# Designing a minibinder against ArsD

The surface covered here is a short helical stretch and nearby loops of ArsD, the arsenical resistance operon trans-acting repressor from Eubacterium. It mixes hydrophobic and charged side chains.

Target sequence: MKHKNQITIFAPIGAVKETPEALQIAVTIHALKGAGVNIRLVNFTDSPQDYSENIAVEEVLLRDGPDVFPLTIVDGEVFQKKEYPHYGELLAWSAGVPQVL

Starting 69-residue minibinder: SKAIDALQYWFLRRRVRRKLGVEPRNPEARRALARLNRAYERYMASGSPRDRARFLAANDETRAVLARN

All structures and effects come from computation, and none is confirmed by experiment. Each round makes swaps in the working design, the best binder so far, and is compared with it. Swaps carry forward only where stated.

## 1. p.Arg15Ser and p.Leu56Ile

After p.Arg15Ser and p.Leu56Ile, the binder is predicted to lose affinity. The swaps remove a charge from its first helix and reshape a hydrophobic side chain in its third. Neither version docks reliably, so contacts cannot explain the loss.

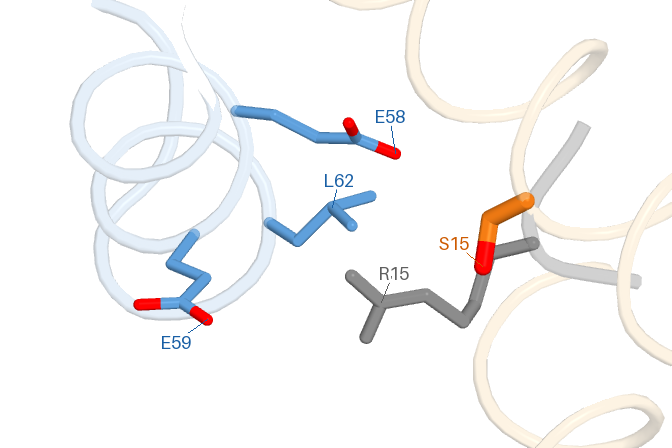
The p.Arg15Ser swap near target Glu58, Glu59 and Leu62, with the old side chain gray, the new one orange and target residues blue. Dashes in these pictures mark polar contacts in a single prediction; the description keeps to bonds found in a majority of the models.

## 2. p.Ser1Met

When p.Ser1Met is introduced, the modelled complex is about as tight as before. With serine or the greasier methionine at its N-terminus, the binder has no settled placement.

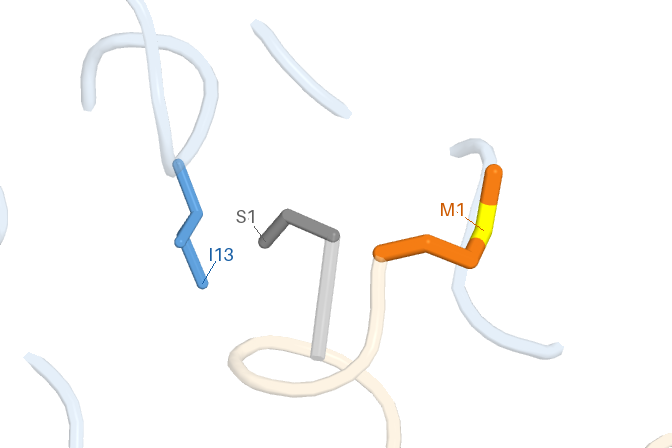
The p.Ser1Met swap near target Ile13.

## 3. p.Ile4Ala

Bottom line on p.Ile4Ala: improved predicted binding. The binder now docks convincingly, with Ala4 in the first helix brushing target Ile13 and Pro66. A smaller side chain probably lets the helix seat properly. This becomes the working design.

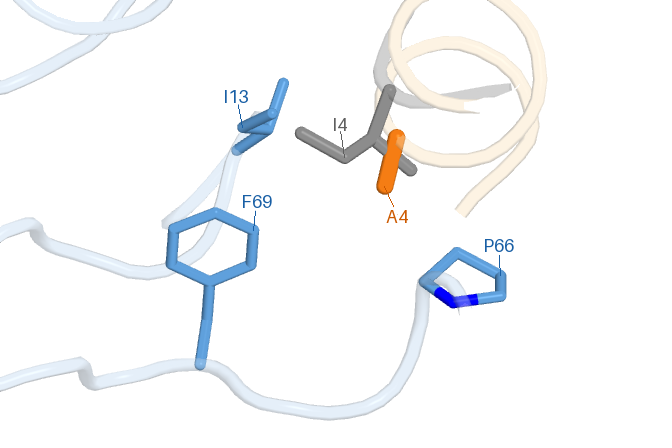
The p.Ile4Ala swap beside target Ile13, Pro66 and Phe69.

## 4. p.Ala4Leu and p.Arg63Asp

Together, p.Ala4Leu and p.Arg63Asp are expected to lower affinity sharply. Reliable docking disappears. Leucine restores bulk at position 4, while aspartate replaces a third-helix arginine that hydrogen-bonds to the backbone of target Leu62 and Arg63. Either could be responsible.

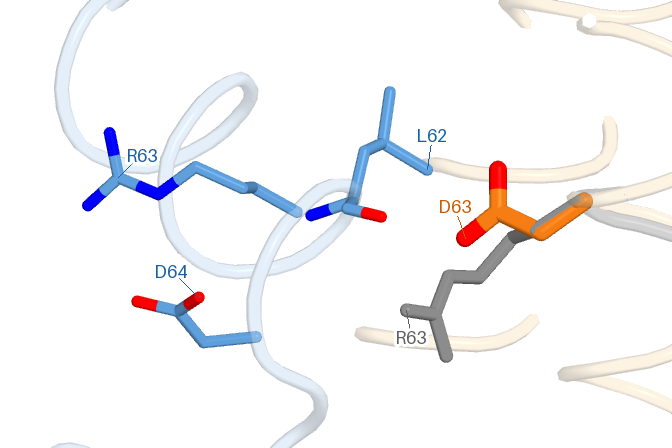
The p.Arg63Asp swap, laid onto the earlier pose, near target Leu62, Arg63 and Asp64.

## 5. p.Leu12Phe

Introduce p.Leu12Phe and what you get is no real shift in predicted binding. Leucine rests against target Leu62, which phenylalanine only grazes. Binder Leu7, Gln8 and Arg18 also lose contact with target Ser52, Pro66 and Glu58, respectively, at no evident cost.

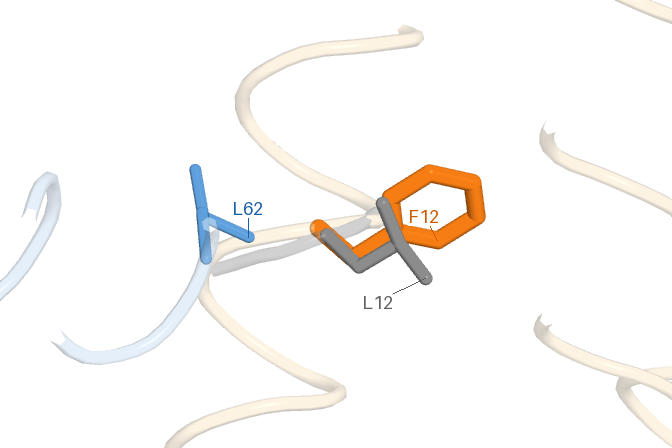
The p.Leu12Phe swap beside target Leu62.

## 6. p.Phe11Tyr and p.Arg14Tyr

After p.Phe11Tyr and p.Arg14Tyr, the binder shows a loss in computed affinity. It also docks differently. Phe11 lies against target Ser52, Val57, Glu58, Leu61 and Leu62, whereas Tyr11 meets Ile13, Phe44 and Thr45. Position 14 trades a salt bridge with target Glu58 for packing and a backbone hydrogen bond at Gly14. The added hydroxyl at 11 or the lost charge at 14 may disfavor the original site.

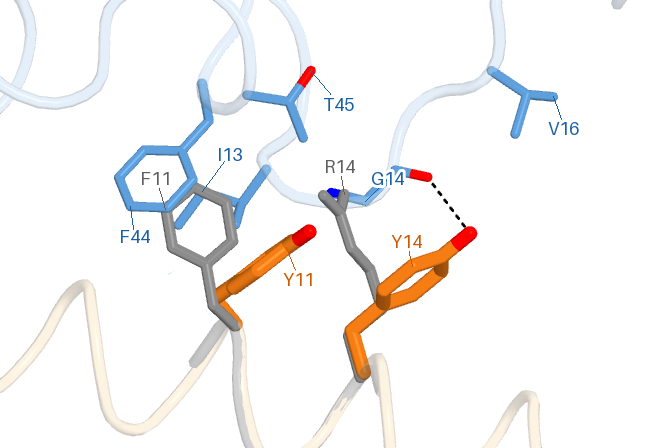
The p.Phe11Tyr and p.Arg14Tyr swaps, with the old binder laid onto the new pose, near target Ile13, Gly14, Phe44 and Thr45.

## 7. p.Ser1Tyr

When p.Ser1Tyr is introduced, the predicted complex is weaker. Ser1 hydrogen-bonds to the backbone of target Ile13, while tyrosine finds no lasting contact. That bond plausibly secures the N-terminus now that the binder docks.

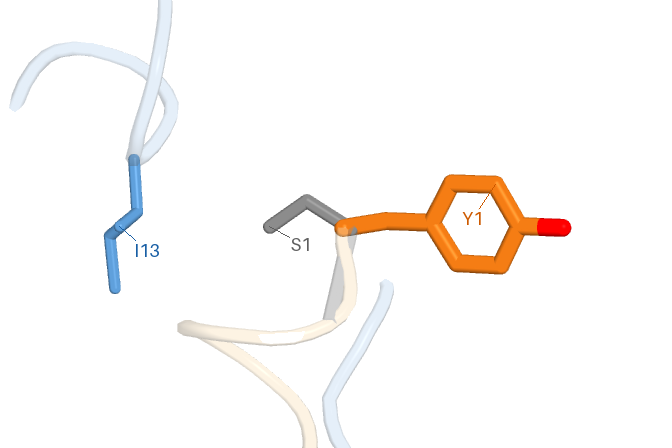
The p.Ser1Tyr swap near target Ile13.

## 8. p.Arg15Glu and p.Arg52Gly

Bottom line on p.Arg15Glu and p.Arg52Gly: much poorer predicted binding. The binder no longer docks reliably. In the working design, Arg15 forms salt bridges with target Glu58 and Glu59 and leans on Leu62, while Arg52 pairs with target Asp67. Glutamate probably repels the acidic pair, and glycine loses a salt bridge and may loosen the third helix. Their shares cannot be separated.

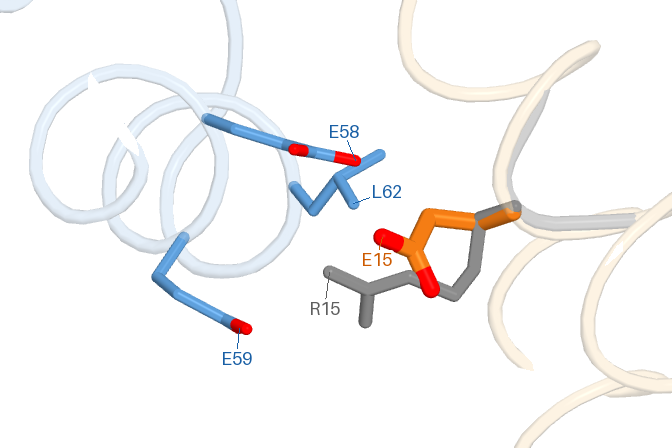
The p.Arg15Glu swap, laid onto the earlier pose, near target Glu58, Glu59 and Leu62.

## 9. p.Ala4Ile and p.Arg63Val

The pair p.Ala4Ile and p.Arg63Val is expected to lower affinity greatly. No dependable placement remains. Valine cannot offer arginine's side-chain hydrogen bonds, but restoring Ile4 undoes round 3 and could account for the lost docking alone.

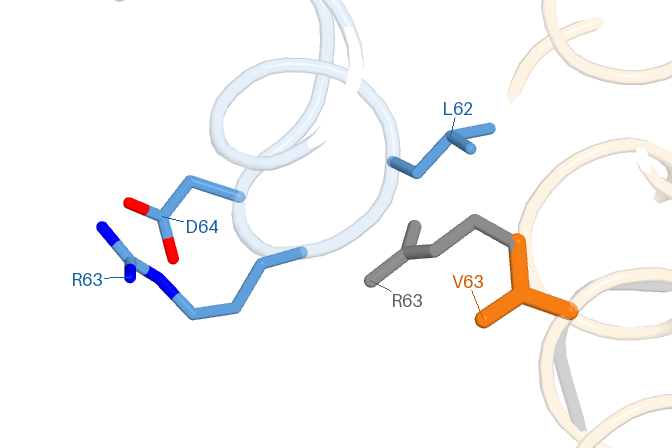
The p.Arg63Val swap, laid onto the earlier pose, near target Leu62, Arg63 and Asp64.

## 10. p.Gln8Phe

Introduce p.Gln8Phe and what you get is a large improvement in predicted binding. Both residues lie against target Leu61, Gly65 and Pro66, though glutamine's hydrogen bond to the Leu61 backbone is lost. A flat ring likely covers the glycine and proline better, outweighing that bond. Binder Ala3 also gains contact with target Ile13. The swap joins the working design.

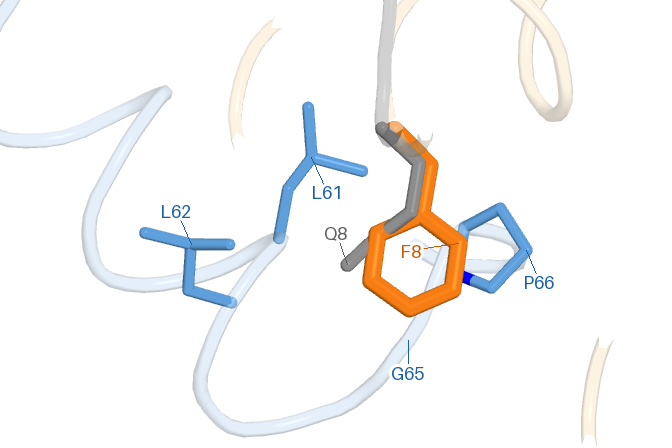
The p.Gln8Phe swap against target Leu61, Gly65 and Pro66.

## 11. p.Ala4Ile and p.Phe11Met

After p.Ala4Ile and p.Phe11Met, the binder is predicted to lose much affinity. Ile4 presses on target Ile13, Pro66 and Phe69, which alanine only skims, while Met11 loses phenylalanine's contacts with target Val57 and Leu62. Crowding at 4, thinner packing at 11, or both may be the cause.

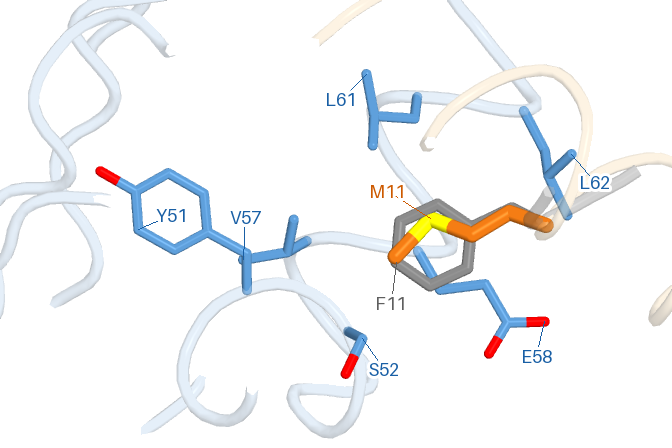
The p.Phe11Met swap among target Ser52, Val57, Glu58, Leu61 and Leu62.

## 12. p.Phe8Ile

When p.Phe8Ile is introduced, the modelled complex is far weaker. Isoleucine still touches target Leu61, Gly65 and Pro66, but binder Leu56 loses Pro66. Binder Asp5 moves away from the like-charged target Asp67, without rescuing the result. Hydrophobicity alone seems insufficient here, and the ring's shape probably matters.

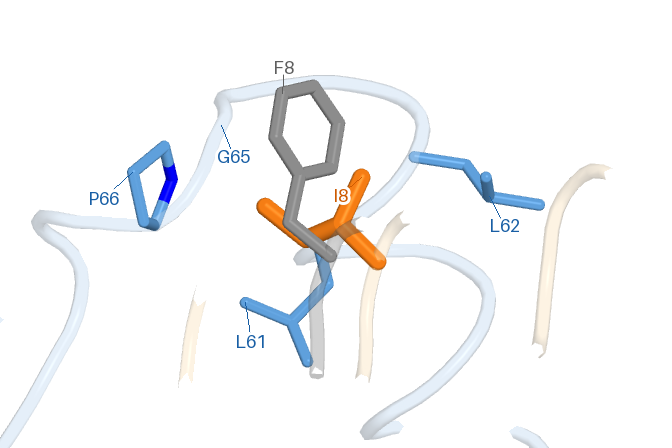
The p.Phe8Ile swap against target Leu61, Gly65 and Pro66.

## 13. p.Arg18Asn

Bottom line on p.Arg18Asn: predicted binding essentially unaffected. By now Arg18, in the first helix, only skirts target Glu58, and asparagine makes no consistent contact. The position appears peripheral.

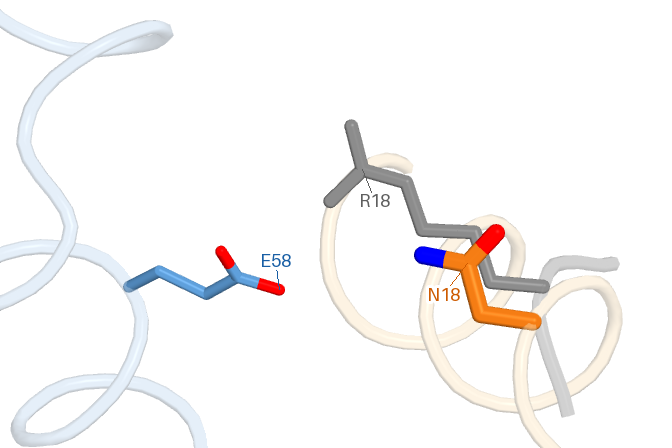
The p.Arg18Asn swap near target Glu58.

## 14. p.Lys2Met and p.Asn59Ala

Together, p.Lys2Met and p.Asn59Ala are expected to raise affinity. Neither position holds a steady target contact before or after, so contacts do not explain the gain. Alanine might stabilize the third helix, but neither swap is tested alone. Both enter the working design.

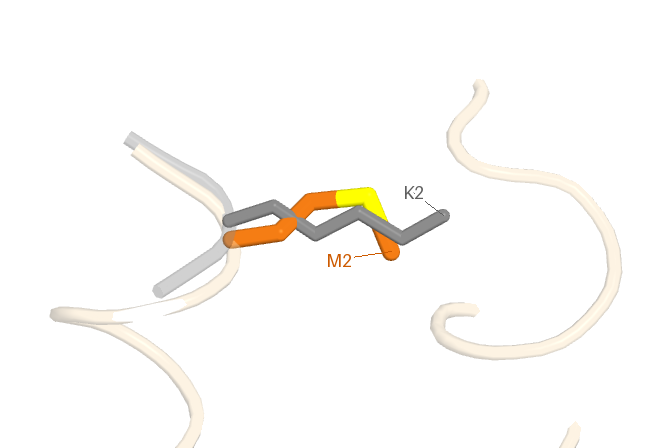
The p.Lys2Met swap, with no target residue close enough to draw.

## 15. p.Phe8Asn

Introduce p.Phe8Asn and what you get is a steep decline in predicted binding. Reliable docking is lost along with the ring over target Leu61, Gly65 and Pro66. Asparagine is probably too short and polar to cover this patch.

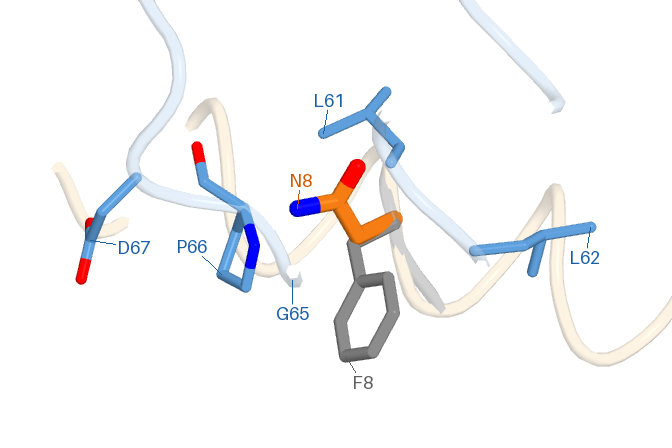
The p.Phe8Asn swap, laid onto the earlier pose, near target Leu61, Gly65 and Pro66.

## 16. p.Phe11Asn

After p.Phe11Asn, the binder shows a loss in computed affinity. Asparagine keeps only target Glu58, giving up Ser52, Val57, Leu61 and Leu62. This single swap suggests that position 11 needs a large nonpolar side chain.

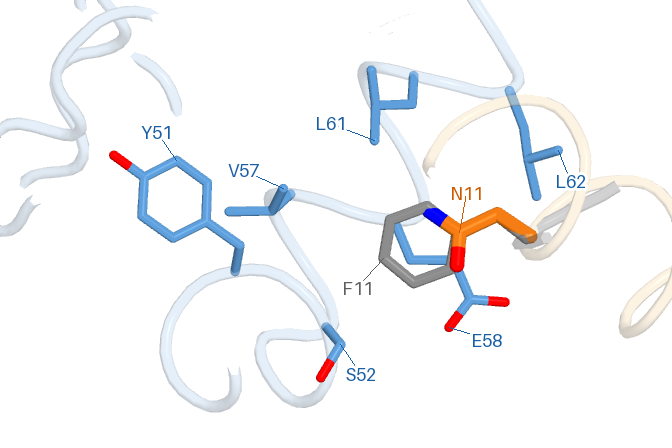
The p.Phe11Asn swap among target Ser52, Val57, Glu58, Leu61 and Leu62.

## 17. p.Leu7Ile and p.Arg63Met

When p.Leu7Ile and p.Arg63Met are introduced, the predicted complex is weaker. Ile7 keeps target Ile13 but exchanges Tyr51, Ser52 and Leu61 for Phe44. Met63 rests on target Leu62 without arginine's backbone hydrogen bonds. Binder Ala4 and Phe11 lose target Phe69 and Val57, respectively, while Arg14 gains a hydrogen bond to the target's Ser52 backbone. The first helix seems to shift, though either swap could be responsible.

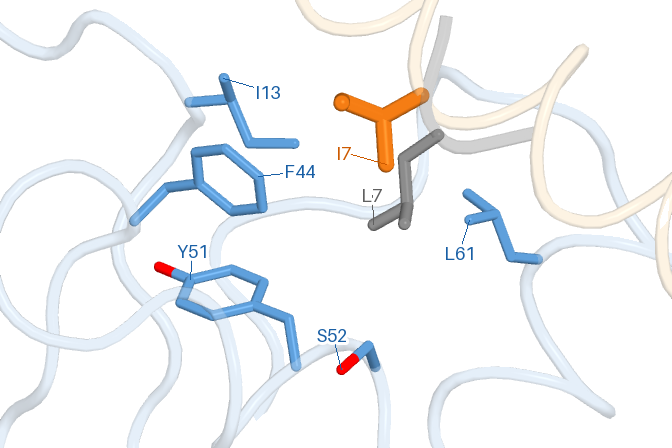
The p.Leu7Ile swap among target Ile13, Phe44, Tyr51, Ser52 and Leu61.

## 18. p.Phe8Arg

Bottom line on p.Phe8Arg: far poorer predicted binding. Arginine still lies on target Leu61, Gly65 and Pro66 and adds hydrogen bonds to the Leu61 and Leu62 backbone. Binder Arg14 gains one to target Ser52, while binder Arg63 loses its bond to target Arg63. As with glutamine, polar bonds apparently cannot substitute for the ring.

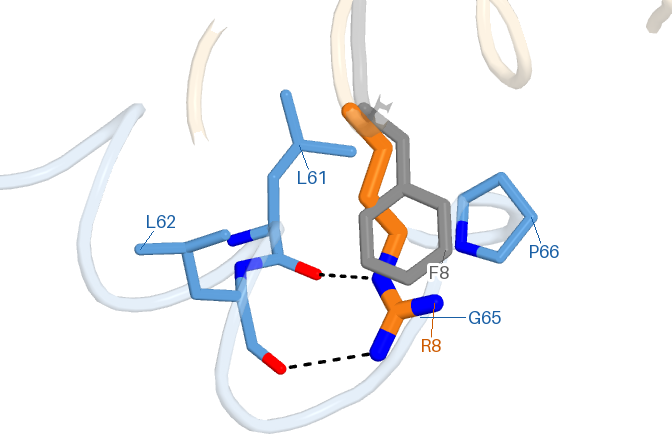
The p.Phe8Arg swap against target Leu61, Leu62, Gly65 and Pro66.

## The resulting design

The best design comes from round 14 and carries p.Lys2Met, p.Ile4Ala, p.Gln8Phe and p.Asn59Ala. It docks convincingly and is predicted to bind far better than the start.

Final sequence: SMAADALFYWFLRRRVRRKLGVEPRNPEARRALARLNRAYERYMASGSPRDRARFLAAADETRAVLARN

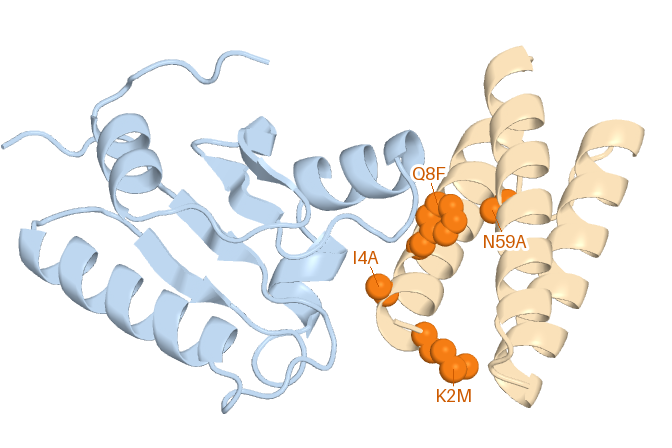
The final complex, with the target pale blue, the binder pale orange and side chains that differ from the start as orange spheres.

## What ArsD wants from a binder

The predictions favor a first helix with an aromatic ring at position 8, over target Leu61, Gly65 and Pro66, and another at 11, against target Val57, Leu61 and Leu62. Phenylalanine is the best residue tried at both. They also favor a small alanine at 4, and serine at 1 for its hydrogen bond to target Ile13.

Around this core, binder Leu7 packs between target Ile13, Tyr51 and Leu61. Binder Arg14 and Arg15 meet target Glu58, Arg15 also reaches Glu59, Arg52 pairs with Asp67, and Arg63 bonds to the target backbone. These look worth keeping, although each is changed only in paired swaps.

The predictions argue against bulk at 4, polar or branched aliphatic residues at 8, a small polar residue at 11 and, less certainly, acidic residues facing the target's glutamates.